Side-chain swaps in an antibody Fv against a Bacteroidota four-helix bundle protein

The target was a four-helix bundle protein from Bacteroidota: MFDFEKLDVYKKAKTFNSRIRDLLKTTKLDTSTNDQLRRAAFSIVLNLAEGSGRFTKPDRRNFYIISRSSIFECIAILDVLKDESLIEEKEFSEFYNQADELSRMLFTMIKNLQQ

The starting Fv, numbered sequentially along each chain, was: VH: QVQLQESGAELVRPGASVKLSCKASGYDYIFYRINWVKQRPGQGLEWIGNIYIRVGYTNYNQKFKDKATLTVDKSSNTAYIQLSSPTSEDSAVYYCTRLGEVFYYWGQGTTLTVSA VL: DIQLTQSPALMSASPGEKVTMTCSASSSVRFFYWYQQKPRSSPKPWIYLASNLASGVPARFSGSGSGTSYSLTISSMEAEDAATYYCQQDNFSSTTFGGGTKLELK

Co-folded model of the target and the binder:
């Protein structure tokens, strides 16, 4: 039987990435910033999926840590974009709330793998 | 160390608007929210809502949506709750709480008394 | 809008007795906490993420459960354990508290 928590966090990670991709379609950014945000958001999803396929708890935990760190990278980039008025405060606040939820779900998963 | 400094006790007349404050200090987790919790004398805990100090994003308990307004002043790291048209049912201790990395930190509470 | 039901609302225990109280959720919860509250004091973090003791909480306390069913256990009651205990869930869009279990020293 699939772990409901892993399915829920994975769906939320994909939703977050999809919203970042929508932002990138409608916001003119320099190539470097665009690439960095795109990669960070996708990294959340990919590391979560890879961690779920790992045999040992330490390996799984490490991938979940990388996934969670990528959330913080996304927020740091978005924060700079907000300060530069390239995205609206309301839009940033919505990403901020989604990232917090996802980060806390991953924190719980990481803590449960602590050994 | 995380600290929550709440405004002092308030005595108000019915209908007079009241605003309570909660100043947060100490080590900050990047995602921090201030929750407001009501406790009437001899009764349990009721969640009113929360607000992110950094961005002002709010969540409300439906029960309190028309009673409470949550705001922030991010330059002073202070959250506020404003209660509209207070009645005796609003007499309670109001706590602010903050979720740290692993558990909630609680203020000491602010007693609000709405005199008849 | 997850409802939490604590049972029993009131209980008594003699020193040395094992105490168990429960908290049931109307649907599966994501983050779960317990608090201890004594008169004229704010609630204190007691157990976080269902089973982890907060700093300074005696080892005689334990928490367990998942999904919709959670419990707090005191292996051997002591006088200082008399208090009201609240459960809390946080599904991120909202937070809910149980109605409390008042534990009295018999």
């Amino acid at each position: 039987m699939f772990d409901f928590e892993k399915l829920d966090v994975y769906k939320k990670a994909k939703t977050f990435n999809s919203r970042i991709r929508d932002l990138l379609k409608t916001t003119k950014l320099d190539t470097s910033t665009n690439d960095q945000l795109r990669r960070a958001a996708f990294s959340i999803v990919l590391n979560l999926a890879e961690g779920s396929g790992r045999f040992t708890k330490p390996d799984r935990r490490n991938f979940y840590i990388i996934s969670r760190s990528s959330i913080f990278e996304c927020i740091a980039i978005l924060d700079v974009l907000k300060d530069e008025s390239l995205i609206e405060e309301k839009e940033f606040s919505e990403f901020y709330n989604q990232a917090d939820e996802l980060s806390r779900m991953l924190f719980t998963m990481i803590k449960n793998l602590q050994q | 160390q995380v600290q929550l400094q709440e405004s002092g006790a308030e005595l108000v007349r019915p209908g007079a608007s009241v605003k309570l404050s909660c100043k947060a200090s100490g080590y900050d987790y990047i995602f921090y929210r201030i929750n407001w919790v009501k406790q009437r004398p001899g009764q349990g805990l009721e969640w009113i809502g929360n607000i992110y100090i950094r961005v002002g994003y709010t969540n409300y308990n439906q029960k309190f949506k028309d009673k409470a307004t949550l705001t922030v002043d991010k330059s002073s790291n202070t959250a506020y709750i404003q209660l509209s048209s207070p009645t005796s049912e609003d007499s309670a201790v109001y706590y602010c709480t903050r979720l740290g990395e692993v558990f909630y930190y609680w203020g000491q509470g602010t007693t609000l008394t709405v005199s008849a | 809008d997850i409802q939490l039901t604590q049972s029993p609302a009131l209980m008594s225990a003699s020193p040395g007795e094992k105490v168990t109280m429960t908290c049931s959720a109307s649907s599966s919860v994501r983050f779960f906490y317990w608090y201890q509250q004594k008169p004229r004091s704010s609630p204190k973090p007691w157990i976080y993420l269902a089973s982890n003791l907060a700093s300074g909480v005696p080892a005689r306390f334990s928490g367990s459960g998942s999904g919709t069913s959670y419990s707090l256990t005191i292996s051997s009651m002591e006088a200082e354990d008399a208090a009201t205990y609240y459960c809390q869930q946080d599904n991120f869009s909202s937070t809910t508290f149980g109605g409390g279990t008042k534990l009295e020293l018999k």

All structures and outcomes were computed rather than measured, with each swap's effect inferred from the predicted interface.

The first candidate changed VH arginine 33 to leucine, VH tyrosine 57 to valine, VL arginine 30 to asparagine and VL phenylalanine 92 to isoleucine. Predicted affinity rose, and it became the running best. VH Arg33 had formed a salt bridge with target Asp100 but sat near target Arg104, whereas leucine only grazed both. VL Arg30 had likewise paired with target Asp8 and Glu101 while lying near Lys12, and asparagine instead hydrogen-bonded to Glu101. Relief of like-charge repulsion may have outweighed the lost salt bridges, including another between VH Arg54 and target Asp79. The smaller VH Val57 settled against target Phe92 and Ser93, VL Ile92 kept most of the phenylalanine's contacts, and VH Asn59 gained a hydrogen bond to target Asn97. No swap could be credited alone.

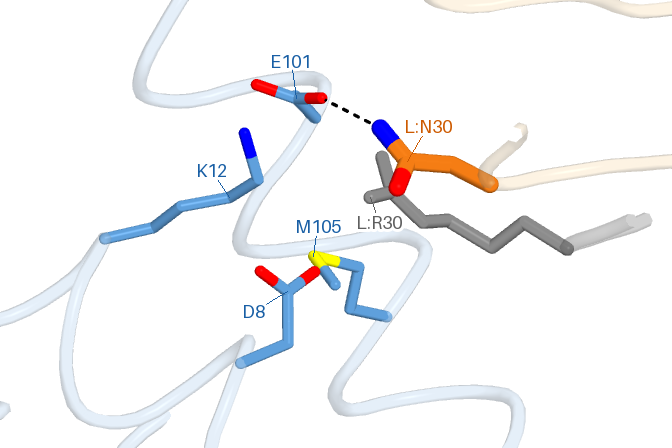
VL arginine 30 to asparagine is shown with the old side chain gray, the new one orange, and target Asp8, Lys12, Glu101 and Met105 blue. Throughout, dashed lines are the polar contacts of just the one model drawn; some don't hold up in repeat predictions, and the text doesn't count them.

The next candidate swapped VH valine 57 to isoleucine, VH leucine 99 to glycine and VL phenylalanine 31 to tryptophan. It came out behind the running best in the prediction. VH Ile57 additionally reached target Tyr96, and VL Trp31 reached target Glu101. However, glycine removed the VH Leu99 side chain that had rested against target Arg104, and VL Asn30 lost its hydrogen bond to target Glu101. These losses may have cost more than the added packing returned.

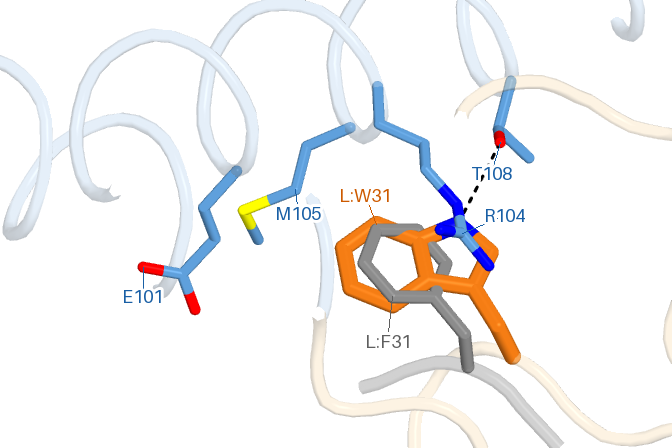
VL phenylalanine 31 to tryptophan is shown beside target Glu101, Arg104, Met105 and Thr108.

VH phenylalanine 31 to asparagine was then combined with VH asparagine 59 to tyrosine, VH glutamate 101 to glutamine and VL serine 93 to lysine. The modelled interaction became much weaker, and the Fv could not be placed reliably. In the running best, VH Phe31 lay against a largely hydrophobic target patch that included Phe72, Ile75, Tyr96 and Ala99. A small polar amide would probably fill this patch poorly, although replacing VH Asn59, the partner of target Asn97, could also have contributed.

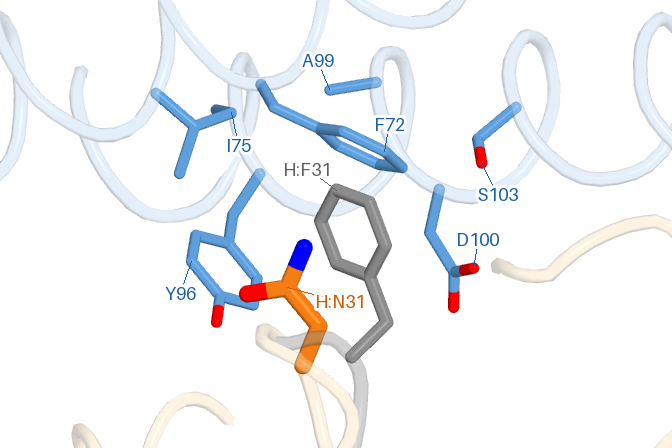
VH phenylalanine 31 to asparagine is overlaid on the earlier pose among target Phe72, Ile75, Tyr96, Ala99, Asp100 and Ser103.

The fourth candidate carried VH asparagine 59 to threonine, VH leucine 99 to isoleucine and VL asparagine 91 to threonine. Predicted affinity fell. VH Thr59 only brushed target Asn97, where asparagine had made a hydrogen bond, and VL Thr91 lost a marginal contact with target Glu101. VH Ile99 still lay against target Arg104, so threonine's shorter polar reach was a plausible cause, though not an isolated one.

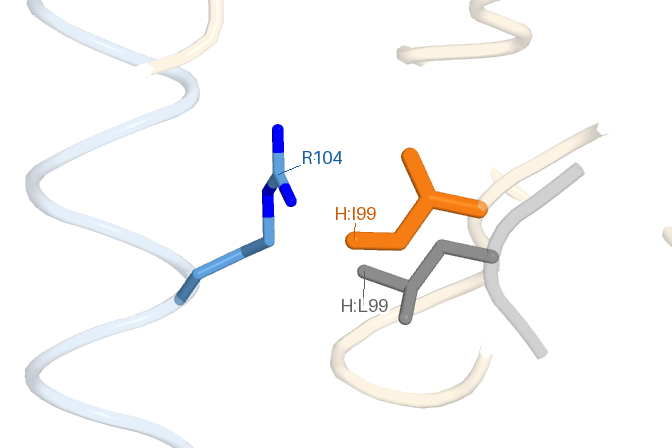
VH leucine 99 to isoleucine is shown next to target Arg104.

Swapping VH leucine 33 to phenylalanine, VH valine 57 to leucine and VH leucine 99 to tyrosine was expected to reduce affinity sharply. The prediction gave no dependable arrangement from which to read new contacts. VH Leu33 and VH Leu99 had both bordered target Arg104, and aromatic rings there may have crowded it. VH Leu57 also added bulk where valine had met target Phe92 and Ser93.

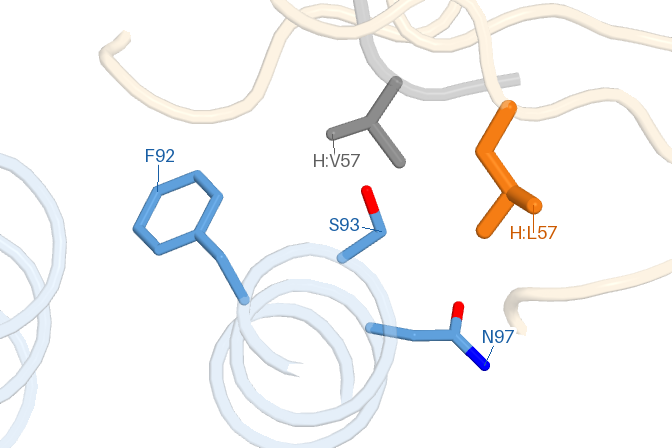
VH valine 57 to leucine is shown with target Phe92, Ser93 and Asn97.

The sixth candidate changed VL phenylalanine 31 to leucine, VL leucine 49 to tryptophan, VL isoleucine 92 to lysine and VL serine 93 to alanine. It came out far behind in the prediction, with its placement uncertain. Previously, VL Phe31 had covered target Arg104 and Met105, VL Leu49 had touched target Thr108, and VL Ile92 had met target Asp100, Glu101 and Arg104. Lysine might have suited those acidic residues, but it would also have brought positive charge near the arginine.

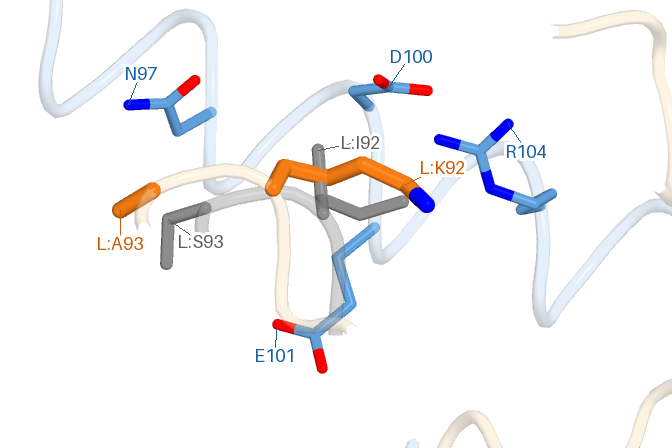
VL isoleucine 92 to lysine and VL serine 93 to alanine are shown with target Asn97, Asp100, Glu101 and Arg104.

Next came VH tyrosine 52 to phenylalanine, VL phenylalanine 31 to leucine, VL asparagine 91 to tyrosine and VL isoleucine 92 to proline. Predicted affinity fell steeply, and no trustworthy complex emerged. VH Phe52 lacked the hydroxyl that had probably supplied the hydrogen bond to target Asp100. VL Leu31 offered less surface to target Arg104 and Met105, and proline may have distorted the VL loop facing target Glu101.

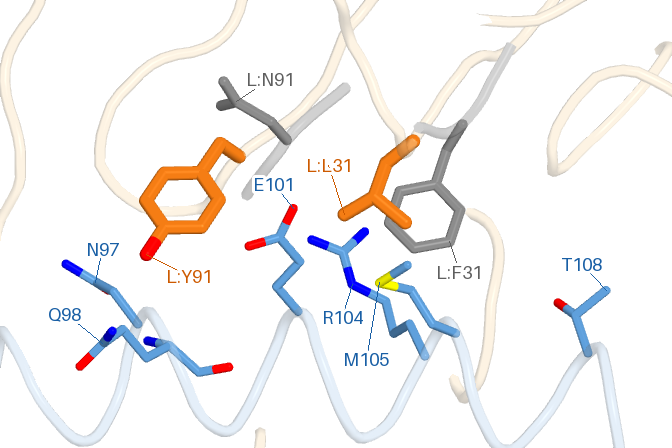
VL phenylalanine 31 to leucine and VL asparagine 91 to tyrosine are shown near target Asn97, Glu101, Arg104 and Met105.

The eighth candidate swapped VH leucine 33 to tryptophan, VH tyrosine 52 to tryptophan and VH leucine 99 to phenylalanine. The modelled interaction weakened greatly, leaving the new contacts unresolved. The replaced residues had lain along target Tyr96, Asp100 and Arg104. Every swap increased side-chain size, which suggested that there was little spare room against this helix face.

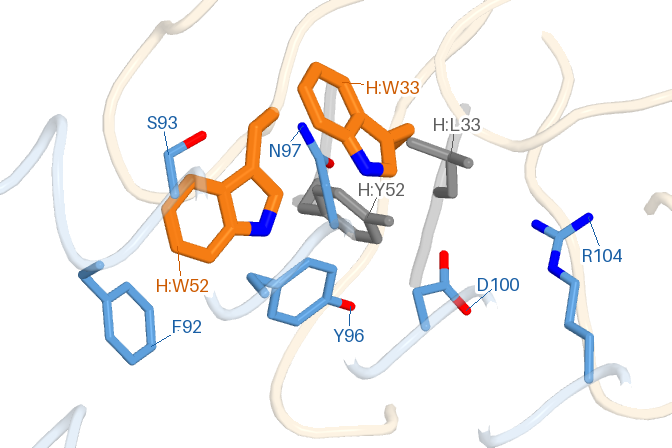
VH tyrosine 52 to tryptophan and VH leucine 33 to tryptophan are shown near target Tyr96, Asn97, Asp100 and Arg104.

Another candidate combined VH leucine 33 to tyrosine, VH valine 55 to tyrosine, VH valine 57 to serine and VL tyrosine 48 to histidine. The prediction put it far behind the running best, without a settled binding geometry. The VH valines had together covered target Phe92, Ser93 and Tyr96, whereas the framework residue VL Tyr48 had only skimmed target Lys111. Enlarging one valine and making the other polar may have spoiled that packing, and the ring at VH position 33 may have added crowding.

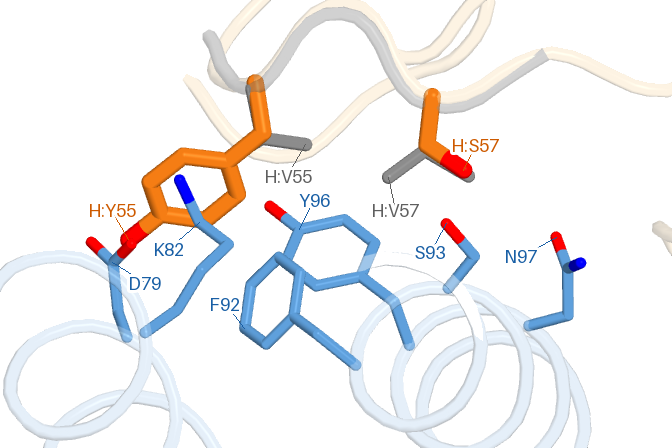
VH valine 55 to tyrosine and VH valine 57 to serine are overlaid on the earlier pose near target Asp79, Phe92, Ser93 and Tyr96.

The tenth candidate changed VH arginine 54 to lysine, VH valine 102 to isoleucine and VL threonine 95 to valine. The modelled interaction got stronger, and all three swaps were carried forward. VH Ile102, in the third VH binding loop, kept valine's contact with target Phe107 and extended to Lys111. VH Lys54 gained only a glancing contact with target Tyr96, and VL position 95 made no consistent contact before or after. The longer hydrophobic side chain was the most visible explanation, but its effect was not tested separately.

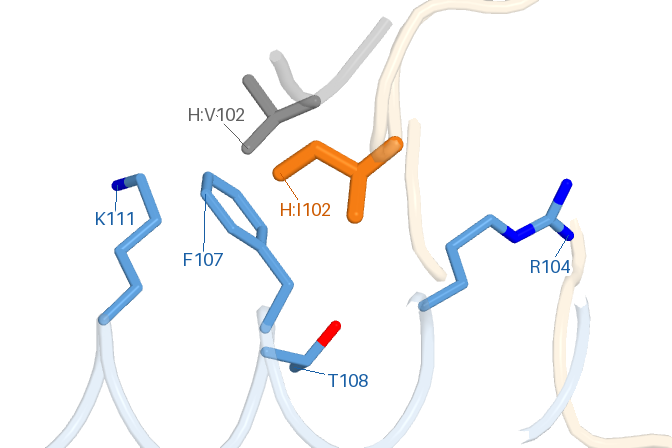
VH valine 102 to isoleucine is shown with target Arg104, Phe107, Thr108 and Lys111.

VH phenylalanine 103 to tyrosine was then tried with VL asparagine 91 to serine and VL serine 93 to glycine. This candidate came out ahead in the prediction and became the running best. The swapped residues' own contacts did not explain the gain, as they remained marginal or absent. The neighbouring VL Ile92, however, gained a backbone hydrogen bond to target Glu101 while giving up packing against Asp100 and Arg104. Smaller flanking residues may have allowed the loop to shift.

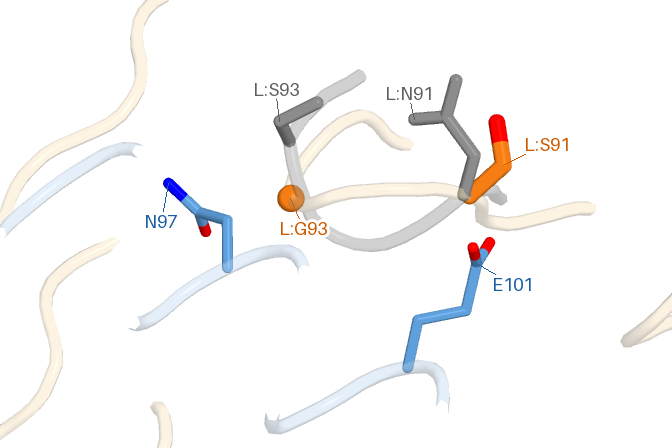
VL serine 93 to glycine and VL asparagine 91 to serine are shown beside target Asn97 and Glu101.

The twelfth candidate restored three starting residues, swapping VH valine 57 to tyrosine, VH isoleucine 102 to valine and VL isoleucine 92 to phenylalanine. Predicted affinity fell by a wide margin. VH Tyr57 left target Phe92 and lay against Ser93, Glu94 and Asn97, possibly displacing VH Asn59, whose hydrogen bond disappeared. VH Val102 no longer reached target Lys111, while VL Phe92 preserved the contacts with target Glu101. Elsewhere, VH Phe31 lost contact with target Ser103, and VH Glu101 lost its backbone hydrogen bond to target Arg104.

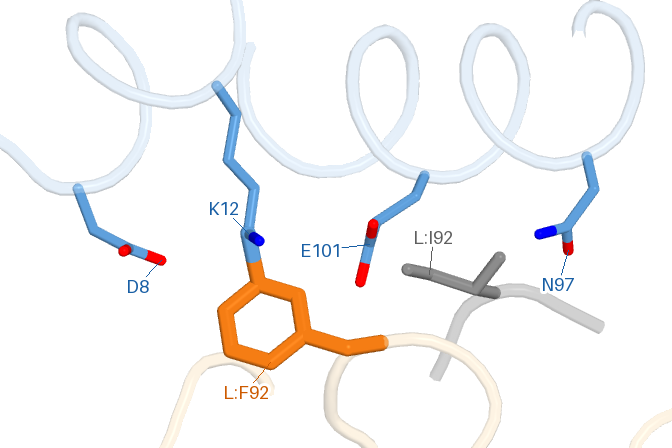
VL isoleucine 92 to phenylalanine is shown with target Asp8, Lys12, Asn97 and Glu101.

The next set comprised VH phenylalanine 31 to tyrosine, VH leucine 99 to tyrosine, VH glutamate 101 to proline and VL phenylalanine 31 to tyrosine. It was expected to reduce affinity greatly, and its contacts could not be assigned with confidence. VH Tyr31 would have brought a hydroxyl into the hydrophobic patch around target Phe72 and Ile75. The other swaps all altered partners of target Arg104, and proline may have reshaped the backbone that had hydrogen-bonded to it.

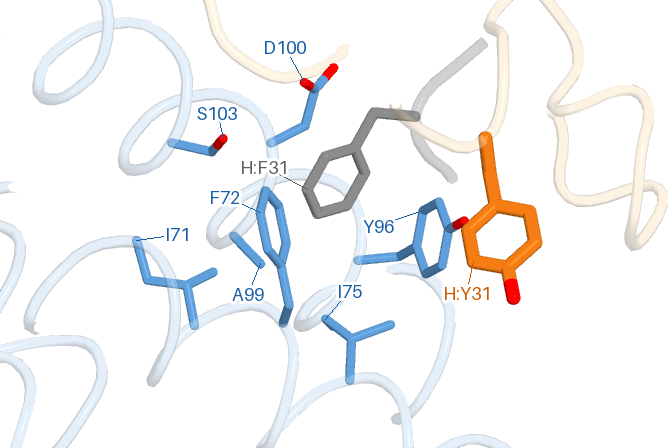
VH phenylalanine 31 to tyrosine is overlaid on the earlier pose among target Ile71, Phe72, Ile75, Tyr96 and Ala99.

With VH valine 55 to tryptophan, VH glycine 100 to alanine and VL serine 91 to aspartate, the modelled interaction became much weaker. VH Trp55 retained contact with target Phe92 and Tyr96 and added a hydrogen bond to Asp79. However, VH Phe31 lost contact with target Ile75, and VH Ala100 lacked glycine's faint contact with target Arg104. VL Asp91 placed negative charge beside target Glu101, and the backbone hydrogen bond from VL Ile92 was lost. Repulsion and disturbed packing probably outweighed the new bond.

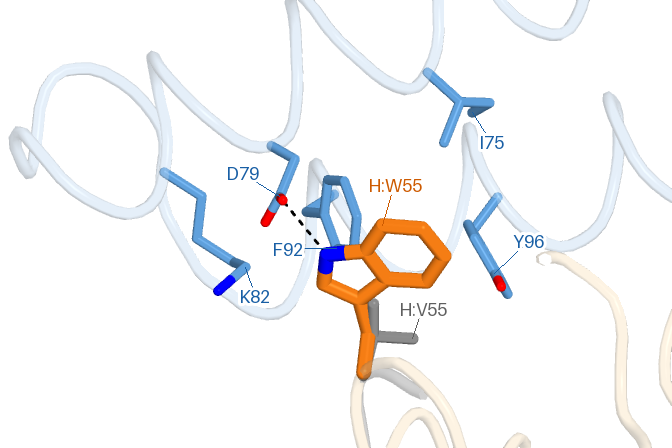
VH valine 55 to tryptophan is shown with target Ile75, Asp79, Lys82, Phe92 and Tyr96.

The fifteenth candidate swapped VH valine 55 to aspartate, VH isoleucine 102 to glycine, VL phenylalanine 31 to isoleucine and VL tyrosine 33 to arginine. It fell far behind in the prediction and had no reliable orientation on the target. Aspartate put a charge where valine had met target Phe92 and Tyr96, and glycine removed the side chain covering target Phe107 and Lys111. VL Phe31 had lain against target Arg104 and VL Tyr33 had hydrogen-bonded to it, so their replacements may have weakened packing and introduced repulsion.

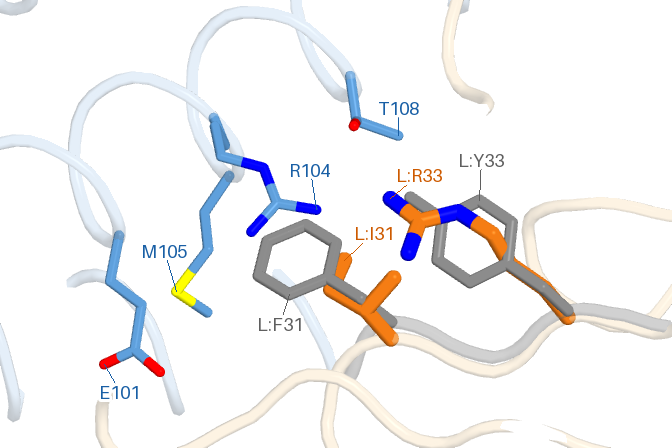
VL phenylalanine 31 to isoleucine and VL tyrosine 33 to arginine are overlaid on the earlier pose near target Glu101, Arg104, Met105 and Thr108.

The best design overall was the eleventh candidate, which had a confidently modelled interface and came out far ahead of the start in the prediction. It had accumulated Leu33, Lys54, Val57, Ile102 and Tyr103 in VH, and Asn30, Ser91, Ile92, Gly93 and Val95 in VL.

Its sequence was: VH: QVQLQESGAELVRPGASVKLSCKASGYDYIFYLINWVKQRPGQGLEWIGNIYIKVGVTNYNQKFKDKATLTVDKSSNTAYIQLSSPTSEDSAVYYCTRLGEIYYYWGQGTTLTVSA VL: DIQLTQSPALMSASPGEKVTMTCSASSSVNFFYWYQQKPRSSPKPWIYLASNLASGVPARFSGSGSGTSYSLTISSMEAEDAATYYCQQDSIGSVTFGGGTKLELK

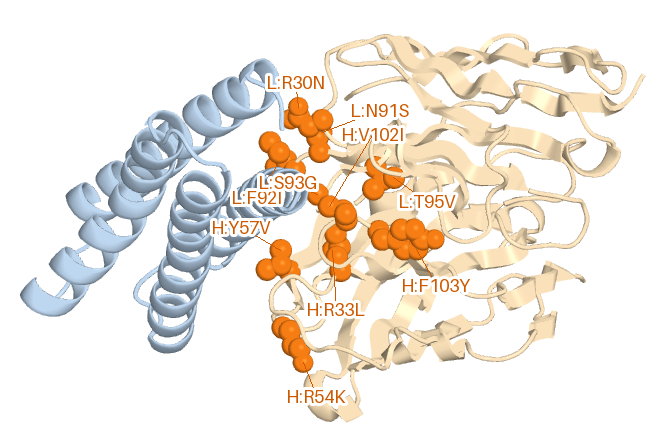
The whole final complex is shown with the target pale blue, the Fv pale orange and the side chains that differ from the start as orange spheres.

Because swaps always came in groups, the preferences at individual positions remained inferences. The predictions favored phenylalanine at VH 31 against target Phe72, Ile75 and Tyr96, compact valines at VH 55 and 57 beside target Phe92, and isoleucine at VH 102 across target Phe107 and Lys111. They also favored retaining VH Tyr52 and VH Asn59 as hydrogen-bond partners for the target's Asn97 and Asp100 region. Target Arg104 was held by packing from VH Leu99 and VL Phe31, hydrogen bonds from VL Tyr33 and the VH Glu101 backbone, and a salt bridge from VL Asp90.

Where the target mixed positive and negative charges, the predictions favored neutral residues such as VH Leu33 and VL Asn30, along with small residues flanking VL Ile92. They disfavored combinations that put aromatic rings at VH 33 or 99, bulky residues at VH 55 or 57, polar groups at VH 31, or charges at VL 91 or 92.